# Varying a nanobody against a Paracoccaceae RNA-binding protein

The target is an RNA-binding protein from Paracoccaceae.

Target sequence: MAETPEPQALRLDKWLFHIRAFKTRGLAAARIEGGGVRVNGQPVRKPGRSIRPGDQITLSAKGQLRALRVIGLGVRRGPASEAQALYEDLDEG

Starting nanobody sequence: QLQLVESGGGLVQAGGSMRLSCAASRNTGGLEVGWHRQAPGKQRELVAKILLWMHDYADSVKGRFTISRDNTKNTVYLQMNSLKVEDTAVYYCAAFSYRESATYWGQGTQVTVSS

This is the structural model for those sequences.
Amino acid sequence: MAETPEPQALRLDKWLFHIRAFKTRGLAAARIEGGGVRVNGQPVRKPGRSIRPGDQITLSAKGQLRALRVIGLGVRRGPASEAQALYEDLDEG
Amino acid sequence: QLQLVESGGGLVQAGGSMRLSCAASRNTGGLEVGWHRQAPGKQRELVAKILLWMHDYADSVKGRFTISRDNTKNTVYLQMNSLKVEDTAVYYCAAFSYRESATYWGQGTQVTVSS
């Protein structure tokens, strides 16, 4: 019996940490739990929600809204250039 | 092309406050934007940077300077409090875009702190 391969996915809190949206993974998790994050238009409060390339993430914080498309999941929190490669800012045209 | 224009510099007494503005020609919300400074005879150094909602500061300015962003005005600010003579420098705004493989710089604004 072979296991069906899972699609490549990453926890939402970890991805937000990888893209440098939050200073720590714990802060990312707290923002998700507190509301203000949507995945593909649906509110999500579970930091462990799996996301994949192609998903749209909407973040609302401090009166600002930002829509990002997931381009990559990353293997670590890297510098800004590595972080910017993981998302496309849907407001940049 | 991304154009950055700094404003708000000038002369201020030590202990005073000043707010710098960096107006961008388009939305920089997904980019890393930073303030750098260069005093005469010294190398340009990073002062503060912002990416999305995260911000970092040089140790020499922590607790005194605050970087912020207003995406509705395409503007990034540097609030400078408790200014010291050693903060005297030309302050530059810079934005880094991974997608364009480029760093864009403003022309700079002079900040002079007198005792």
């Amino acid at each position: 019996m072979a296991e069906t391969p899972e699609p490549q996915a990453l926890r939402l809190d970890k991805w937000l940490f990888h893209i440098r949206a939050f200073k720590t993974r714990g802060l990312a998790a707290a923002r998700i739990e507190g509301g203000g994050v949507r995945v593909n238009g649906q509110p999500v409060r579970k930091p462990g929600r799996s996301i994949r390339p192609g998903d749209q993430i909407t973040l609302s914080a401090k009166g600002q809204l930002r829509a990002l498309r997931v381009i990559g999941l990353g293997v670590r929190r890297g510098p800004a250039s590595e972080a910017q490669a993981l998302y496309e800012d849907l407001d940049e045209g | 092309q991304l154009q950055l224009v700094e404003s708000g510099g000038g002369l201020v007494q030590a202990g005073g406050s000043m707010r710098l503005s960096c107006a961008a020609s388009r939305n920089t919300g997904g980019l890393e934007v930073g303030w750098h400074r260069q005093a005469p005879g010294k190398q340009r150094e990073l002062v503060a940077k912002i990416l999305l909602w995260m911000h970092d500061y040089a140790d020499s300015v922590k607790g005194r300077f605050t970087i912020s962003r207003d995406n509705t005005k395409n503007t990034v600010y540097l609030q400078m409090n408790s200014l010291k003579v050693e903060d005297t420098a030309v302050y530059y705004c810079a934005a880094f875009s991974y997608r364009e493989s480029a760093t864009y710089w403003g022309q700079g604004t002079q900040v002079t702190v007198s005792s």

Every structure and binding outcome described here is computed rather than measured.

Round 1. What happens on changing the nanobody's asparagine 27 to phenylalanine, in the CDR1 loop? Prediction: the variant is expected to be a weaker binder. Asn27 only grazes the target's Arg66, Asp91 and Glu92, and with phenylalanine there is no reliable model of the complex. A large hydrophobic ring may be a poor match for these charged neighbours.

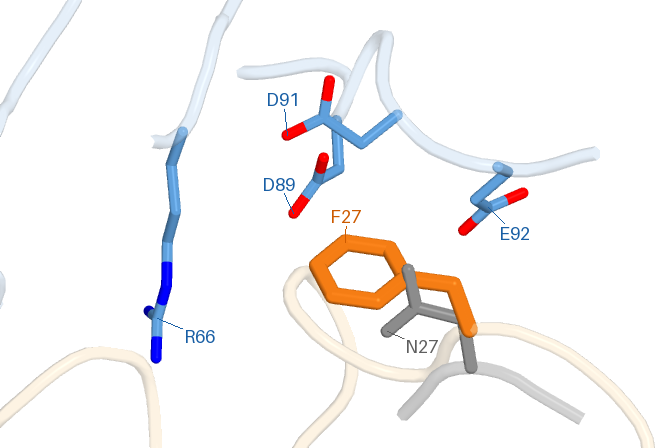
Asparagine 27 to phenylalanine, with the old side chain gray, the new one orange, and target residues Arg66, Asp89, Asp91 and Glu92 blue. Only one of the repeated predictions is pictured each time, with dashes for its possible hydrogen bonds; only those that persist from model to model count as bonds in the text.

Round 2. What about glycine 29 to glutamate, in the same loop? Prediction: modelled affinity falls. Gly29 lightly touches the target's Arg66 and Asp89, whereas the variant cannot be placed with confidence. Glutamate adds bulk and charge while restricting the backbone, any of which might disturb the fit.

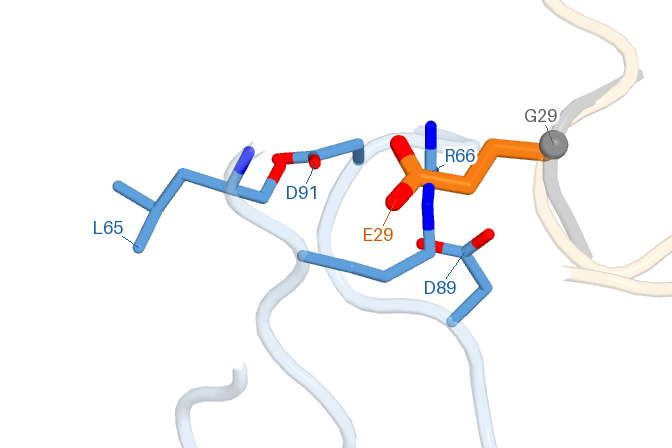
Glycine 29 to glutamate, overlaid on the parent's pose near target Arg66 and Asp89.

Round 3. How does tyrosine 98 to alanine, in CDR3, fare? Prediction: computed binding is about the same, and the parent sequence keeps tyrosine. Tyr98 rests against the target's Ser81, Gln84 and Ala85. Alanine retains the first two contacts and the backbone hydrogen bond to Gln84, although the nanobody's Phe96 stops packing against Gln84. In this setting, the tyrosine ring seems dispensable.

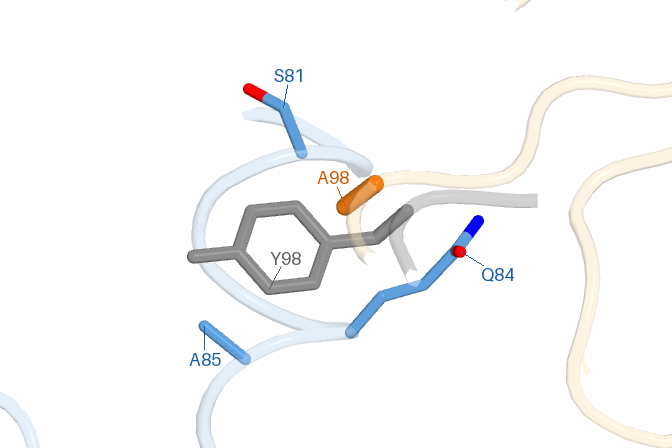
Tyrosine 98 to alanine, beside target Ser81, Gln84 and Ala85.

Round 4. What does glycine 29 to tyrosine do in CDR1? Prediction: the variant comes out behind. Glycine's light contact with the target's Arg66 and Asp89 gives way to an uncertain binding arrangement. Tyrosine is neutral, which suggests that charge alone does not explain the glutamate result.

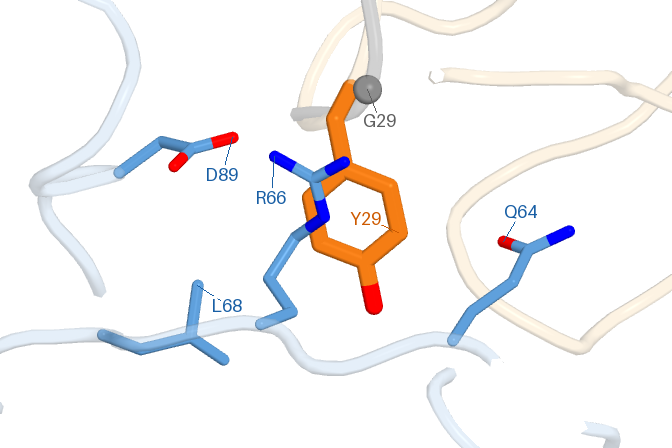
Glycine 29 to tyrosine, overlaid on the parent's pose near target Gln64, Arg66 and Asp89.

Round 5. What follows from glycine 30 to tryptophan, one position along? Prediction: modelled binding is weaker. The backbone of Gly30 hydrogen-bonds to the target's Tyr87 and Asp89, both in a strand. Tryptophan yields no dependable complex, perhaps because its bulk prevents so close an approach.

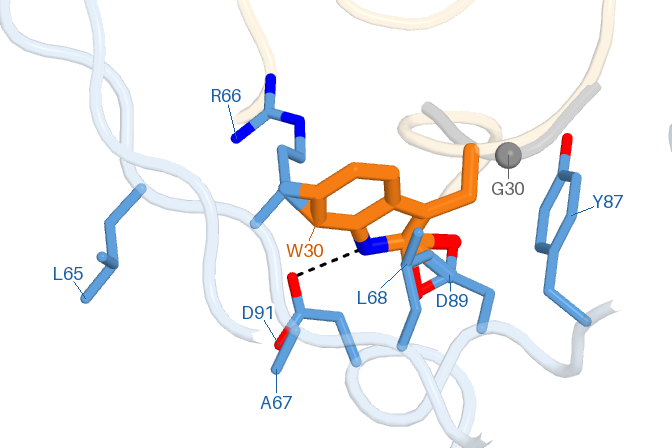
Glycine 30 to tryptophan, with target residues including Arg66, Tyr87 and Asp89.

Round 6. What is the effect of arginine 99 to isoleucine, in CDR3? Prediction: the nanobody is expected to bind worse. Arg99 only brushes the target's Tyr87 and Glu88, yet the variant has no convincing placement. Such slight contacts explain little, though a positive charge may be useful near the acidic Glu88.

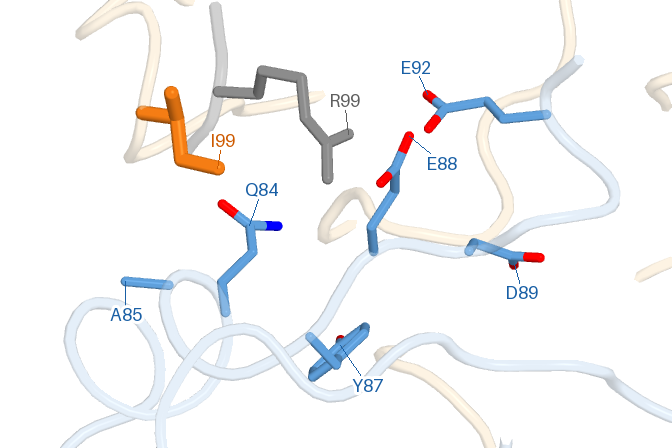
Arginine 99 to isoleucine, near target Gln84, Tyr87 and Glu88.

Round 7. And phenylalanine 96 to threonine, also in CDR3? Prediction: computed affinity falls. Phe96 lies against Ser81 and Gln84 on a target helix, and its backbone hydrogen-bonds to Gln84. With threonine the complex becomes uncertain, plausibly because a short side chain cannot cover the helix surface as the ring does.

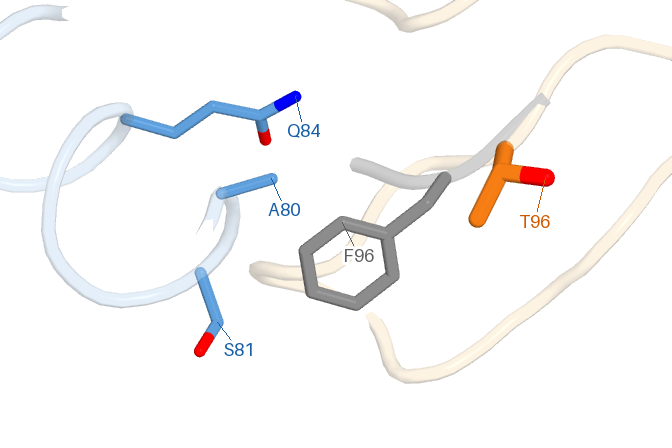
Phenylalanine 96 to threonine, beside target Ala80, Ser81 and Gln84.

Round 8. What comes of histidine 55 to proline, in CDR2? Prediction: the variant is expected to be a stronger binder, and it becomes the parent sequence. Neither residue makes lasting contact with the target. Nearby, the nanobody's Leu51 gains packing against target Gln84, while its Trp53 loses a hydrogen bond to the backbone of target Ala61. That exchange does not clearly explain the gain, but proline's rigidity may favor a useful loop shape.

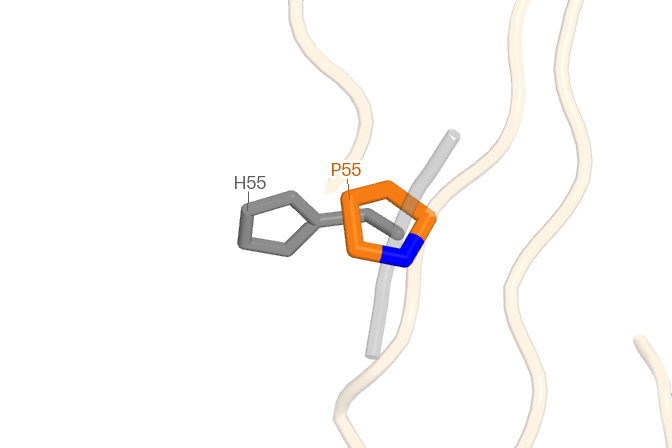
Histidine 55 to proline, with no target residue close enough to draw.

Round 9. How does CDR1 respond to glycine 29 to arginine? Prediction: modelled affinity falls sharply. Glycine sits just within reach of the target's Arg66 and Asp89, and the arginine variant has no trustworthy bound structure. A salt bridge to Asp89 might look attractive, but crowding or repulsion from Arg66 could outweigh it.

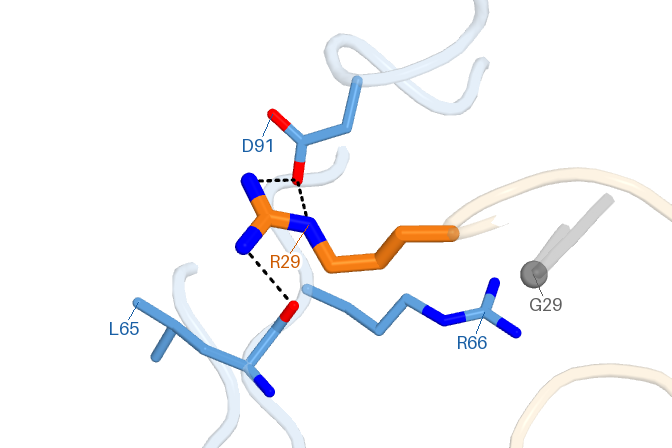
Glycine 29 to arginine, near target Leu65, Arg66 and Asp91.

Round 10. What does methionine 54 to glycine do in CDR2? Prediction: computed binding is far weaker. Met54 nestles against the target's Arg20 and Lys23, whose long side chains offer nonpolar surface beneath their charged tips. Glycine leaves the nanobody's placement unresolved, probably by removing that packing and loosening the loop.

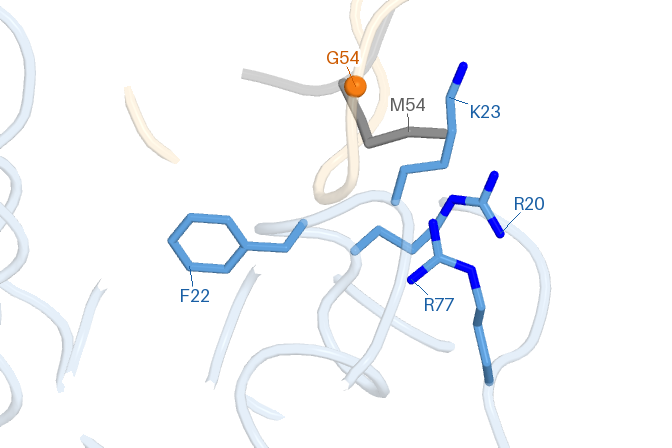
Methionine 54 to glycine, overlaid on the parent's pose near target Arg20, Phe22 and Lys23.

Round 11. What about asparagine 27 to glycine, in CDR1? Prediction: the variant comes out far behind. In the current parent sequence, Asn27 hydrogen-bonds to the target's Arg66. Glycine has no side chain to do so and gives no reliable complex. With both a larger and a smaller residue losing ground, the polar amide appears to matter.

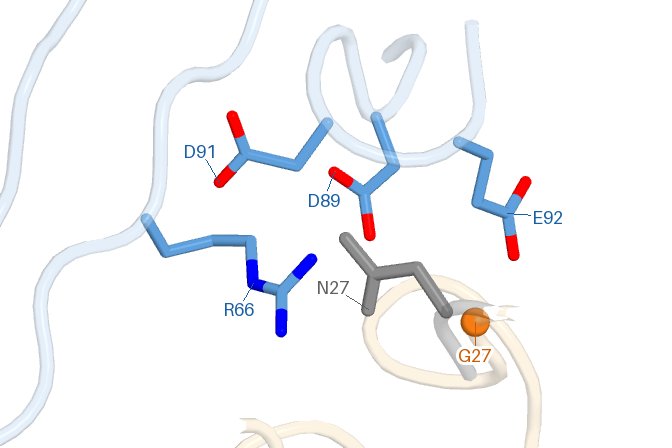
Asparagine 27 to glycine, near target Arg66, Asp89, Asp91 and Glu92.

Round 12. How does methionine 54 to valine fare in CDR2? Prediction: modelled affinity rises sharply, and valine joins the parent sequence. Packing shifts from the target's Arg20 and Lys23 to its Phe22 and Lys23. Meanwhile, the nanobody's Leu51 and Leu52 lose contact with target Gln84 and Tyr87, respectively. A compact, branched side chain may supply the nonpolar surface that glycine lacks, with less flexibility than methionine.

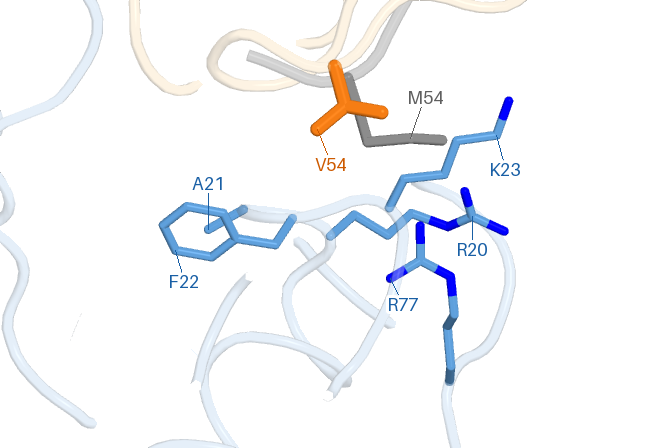
Methionine 54 to valine, beside target Arg20, Phe22 and Lys23.

Round 13. What happens next door, with tryptophan 53 to glutamine? Prediction: the variant is expected to be a much weaker binder. Trp53 spans the target's Leu59, Ala61 and Arg66, while glutamine produces no convincing binding arrangement. A smaller, polar side chain probably cannot replace the broad ring on this partly hydrophobic strand surface.

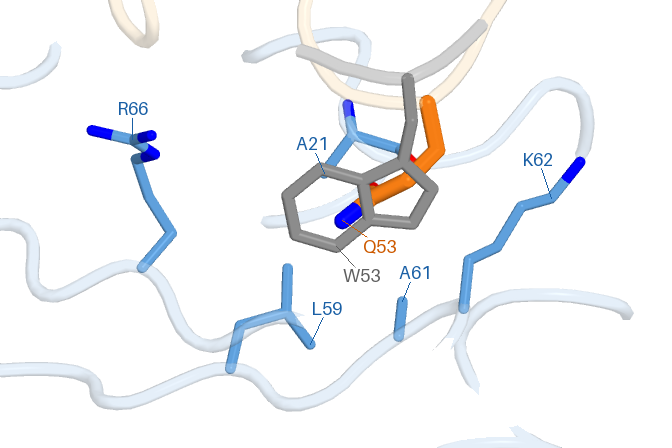
Tryptophan 53 to glutamine, overlaid on the parent's pose near target Leu59, Ala61 and Arg66.

Round 14. What is the effect of glycine 29 to serine, in CDR1? Prediction: computed binding is far weaker. Serine forms a hydrogen bond to the target's Asp89, which glycine only grazes, so the contacts do not explain the loss. All four substitutions here fall behind, suggesting that the loop needs glycine's small size or unusual backbone angles.

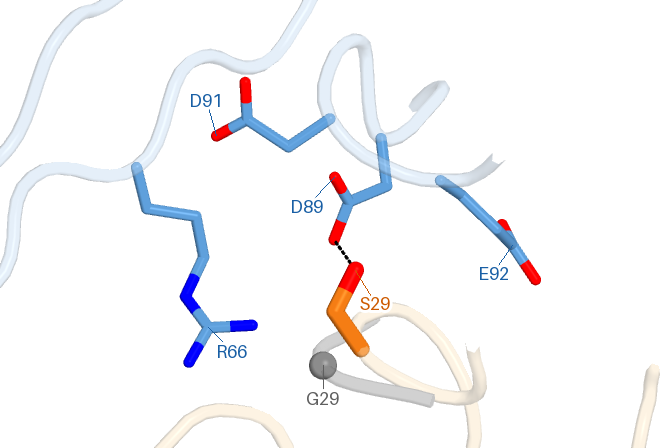
Glycine 29 to serine, near target Arg66, Asp89, Asp91 and Glu92.

Round 15. What comes of leucine 51 to histidine, in CDR2? Prediction: the variant comes out ahead and becomes the parent sequence. Leu51 leans against the target's Arg20 and Ala80. Histidine gives up Ala80 but keeps Arg20, adds packing against target Tyr87, and hydrogen-bonds to both Tyr87 and the backbone of target Ile19. The nanobody's Asn27 also regains its bond to target Arg66. The polar ring seems to satisfy groups that leucine cannot.

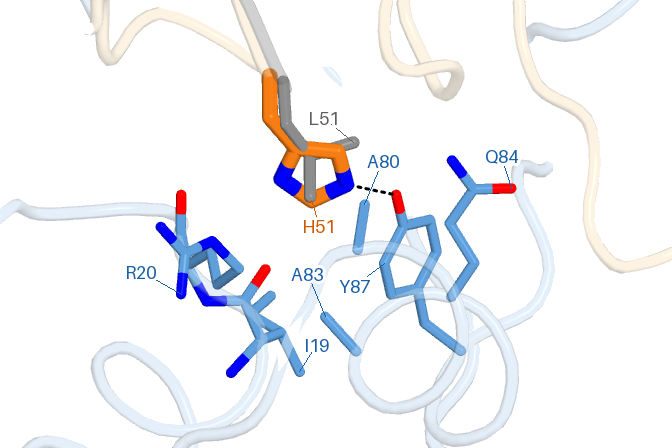
Leucine 51 to histidine, among target Ile19, Arg20, Ala80 and Tyr87.

Round 16. How does tyrosine 98 to alanine fare in this parent sequence? Prediction: the nanobody is expected to bind worse. As before, alanine keeps the contacts with target Ser81 and Gln84 and loses Ala85. This time, the neighbouring Arg99 in CDR3 also loses hydrogen bonds to the target backbone at Gln84 and Ala85. The nanobody's Asn27 releases target Arg66, although its Arg69 gains a backbone hydrogen bond to target Gln64. Tyrosine may now support a wider network, which would explain the difference from round 3.

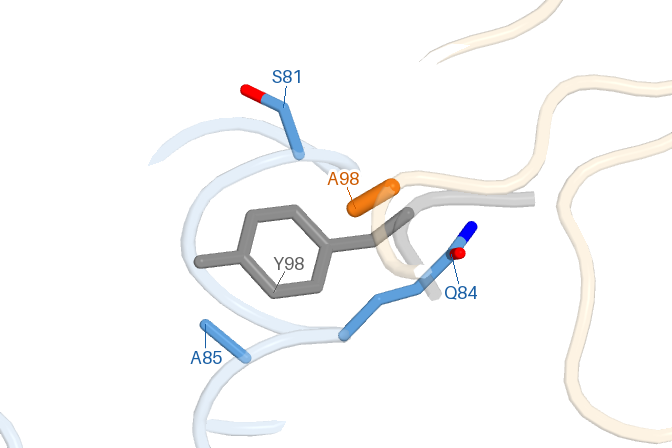
Tyrosine 98 to alanine, with target Ser81, Gln84 and Ala85.

Round 17. What does glycine 30 to serine do in CDR1? Prediction: modelled affinity falls steeply. Serine packs against the target's Tyr87 and Asp89, but of glycine's two backbone hydrogen bonds, only the one to Tyr87 survives. The nanobody also loses the salt bridge from Arg26 to target Glu92, the bond from Asn27 to target Arg66, and the packing of His51 against target Arg20. New contacts from its Gly29 and Leu52 to Arg66 apparently do not compensate. Even a small side chain here may shift the loop.

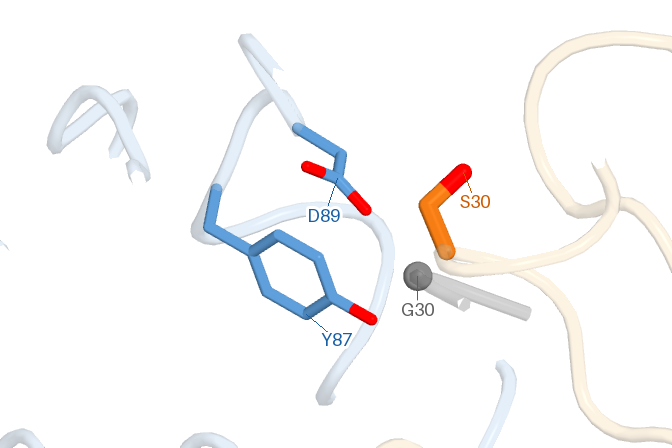
Glycine 30 to serine, beside target Tyr87 and Asp89.

The best design overall comes from round 15 and carries histidine 55 to proline, methionine 54 to valine and leucine 51 to histidine. It is predicted to bind far better than the starting nanobody, with a confidently modelled interface.

Final sequence: QLQLVESGGGLVQAGGSMRLSCAASRNTGGLEVGWHRQAPGKQRELVAKIHLWVPDYADSVKGRFTISRDNTKNTVYLQMNSLKVEDTAVYYCAAFSYRESATYWGQGTQVTVSS

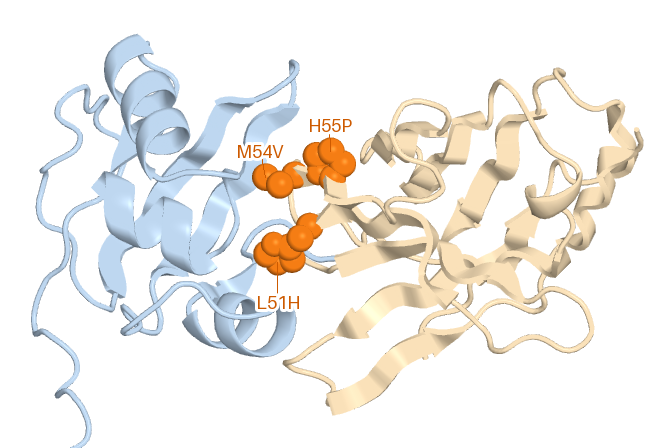
The final complex, with the target pale blue, the nanobody pale orange, and side chains that differ from the start as orange spheres.

For this target, the predictions favor an interface shared among all three nanobody loops. In CDR1, they favor glycine at 29 and 30, with the backbone of Gly30 bonding to the target's Tyr87 and Asp89. Polar side chains meet the charges alongside: Asn27 reaches target Arg66, and Arg26 pairs with target Glu92.

In CDR2, they favor a hydrogen-bonding ring at 51 for target Ile19 and Tyr87, a broad aromatic at 53 for target Leu59, Ala61 and Arg66, and a compact hydrophobic residue at 54 for target Phe22 and Lys23. Proline at 55 appears to help indirectly. In CDR3, they favor aromatic rings at 96 and 98 against the target helix around Ser81 and Gln84, with Arg99 bonding to the target backbone.

The changes to avoid, by these predictions, are adding side chains at nanobody positions 29 or 30, removing the rings at 53, 96 or 98, stripping the side chain from 27 or 54, and making 27 or 99 hydrophobic.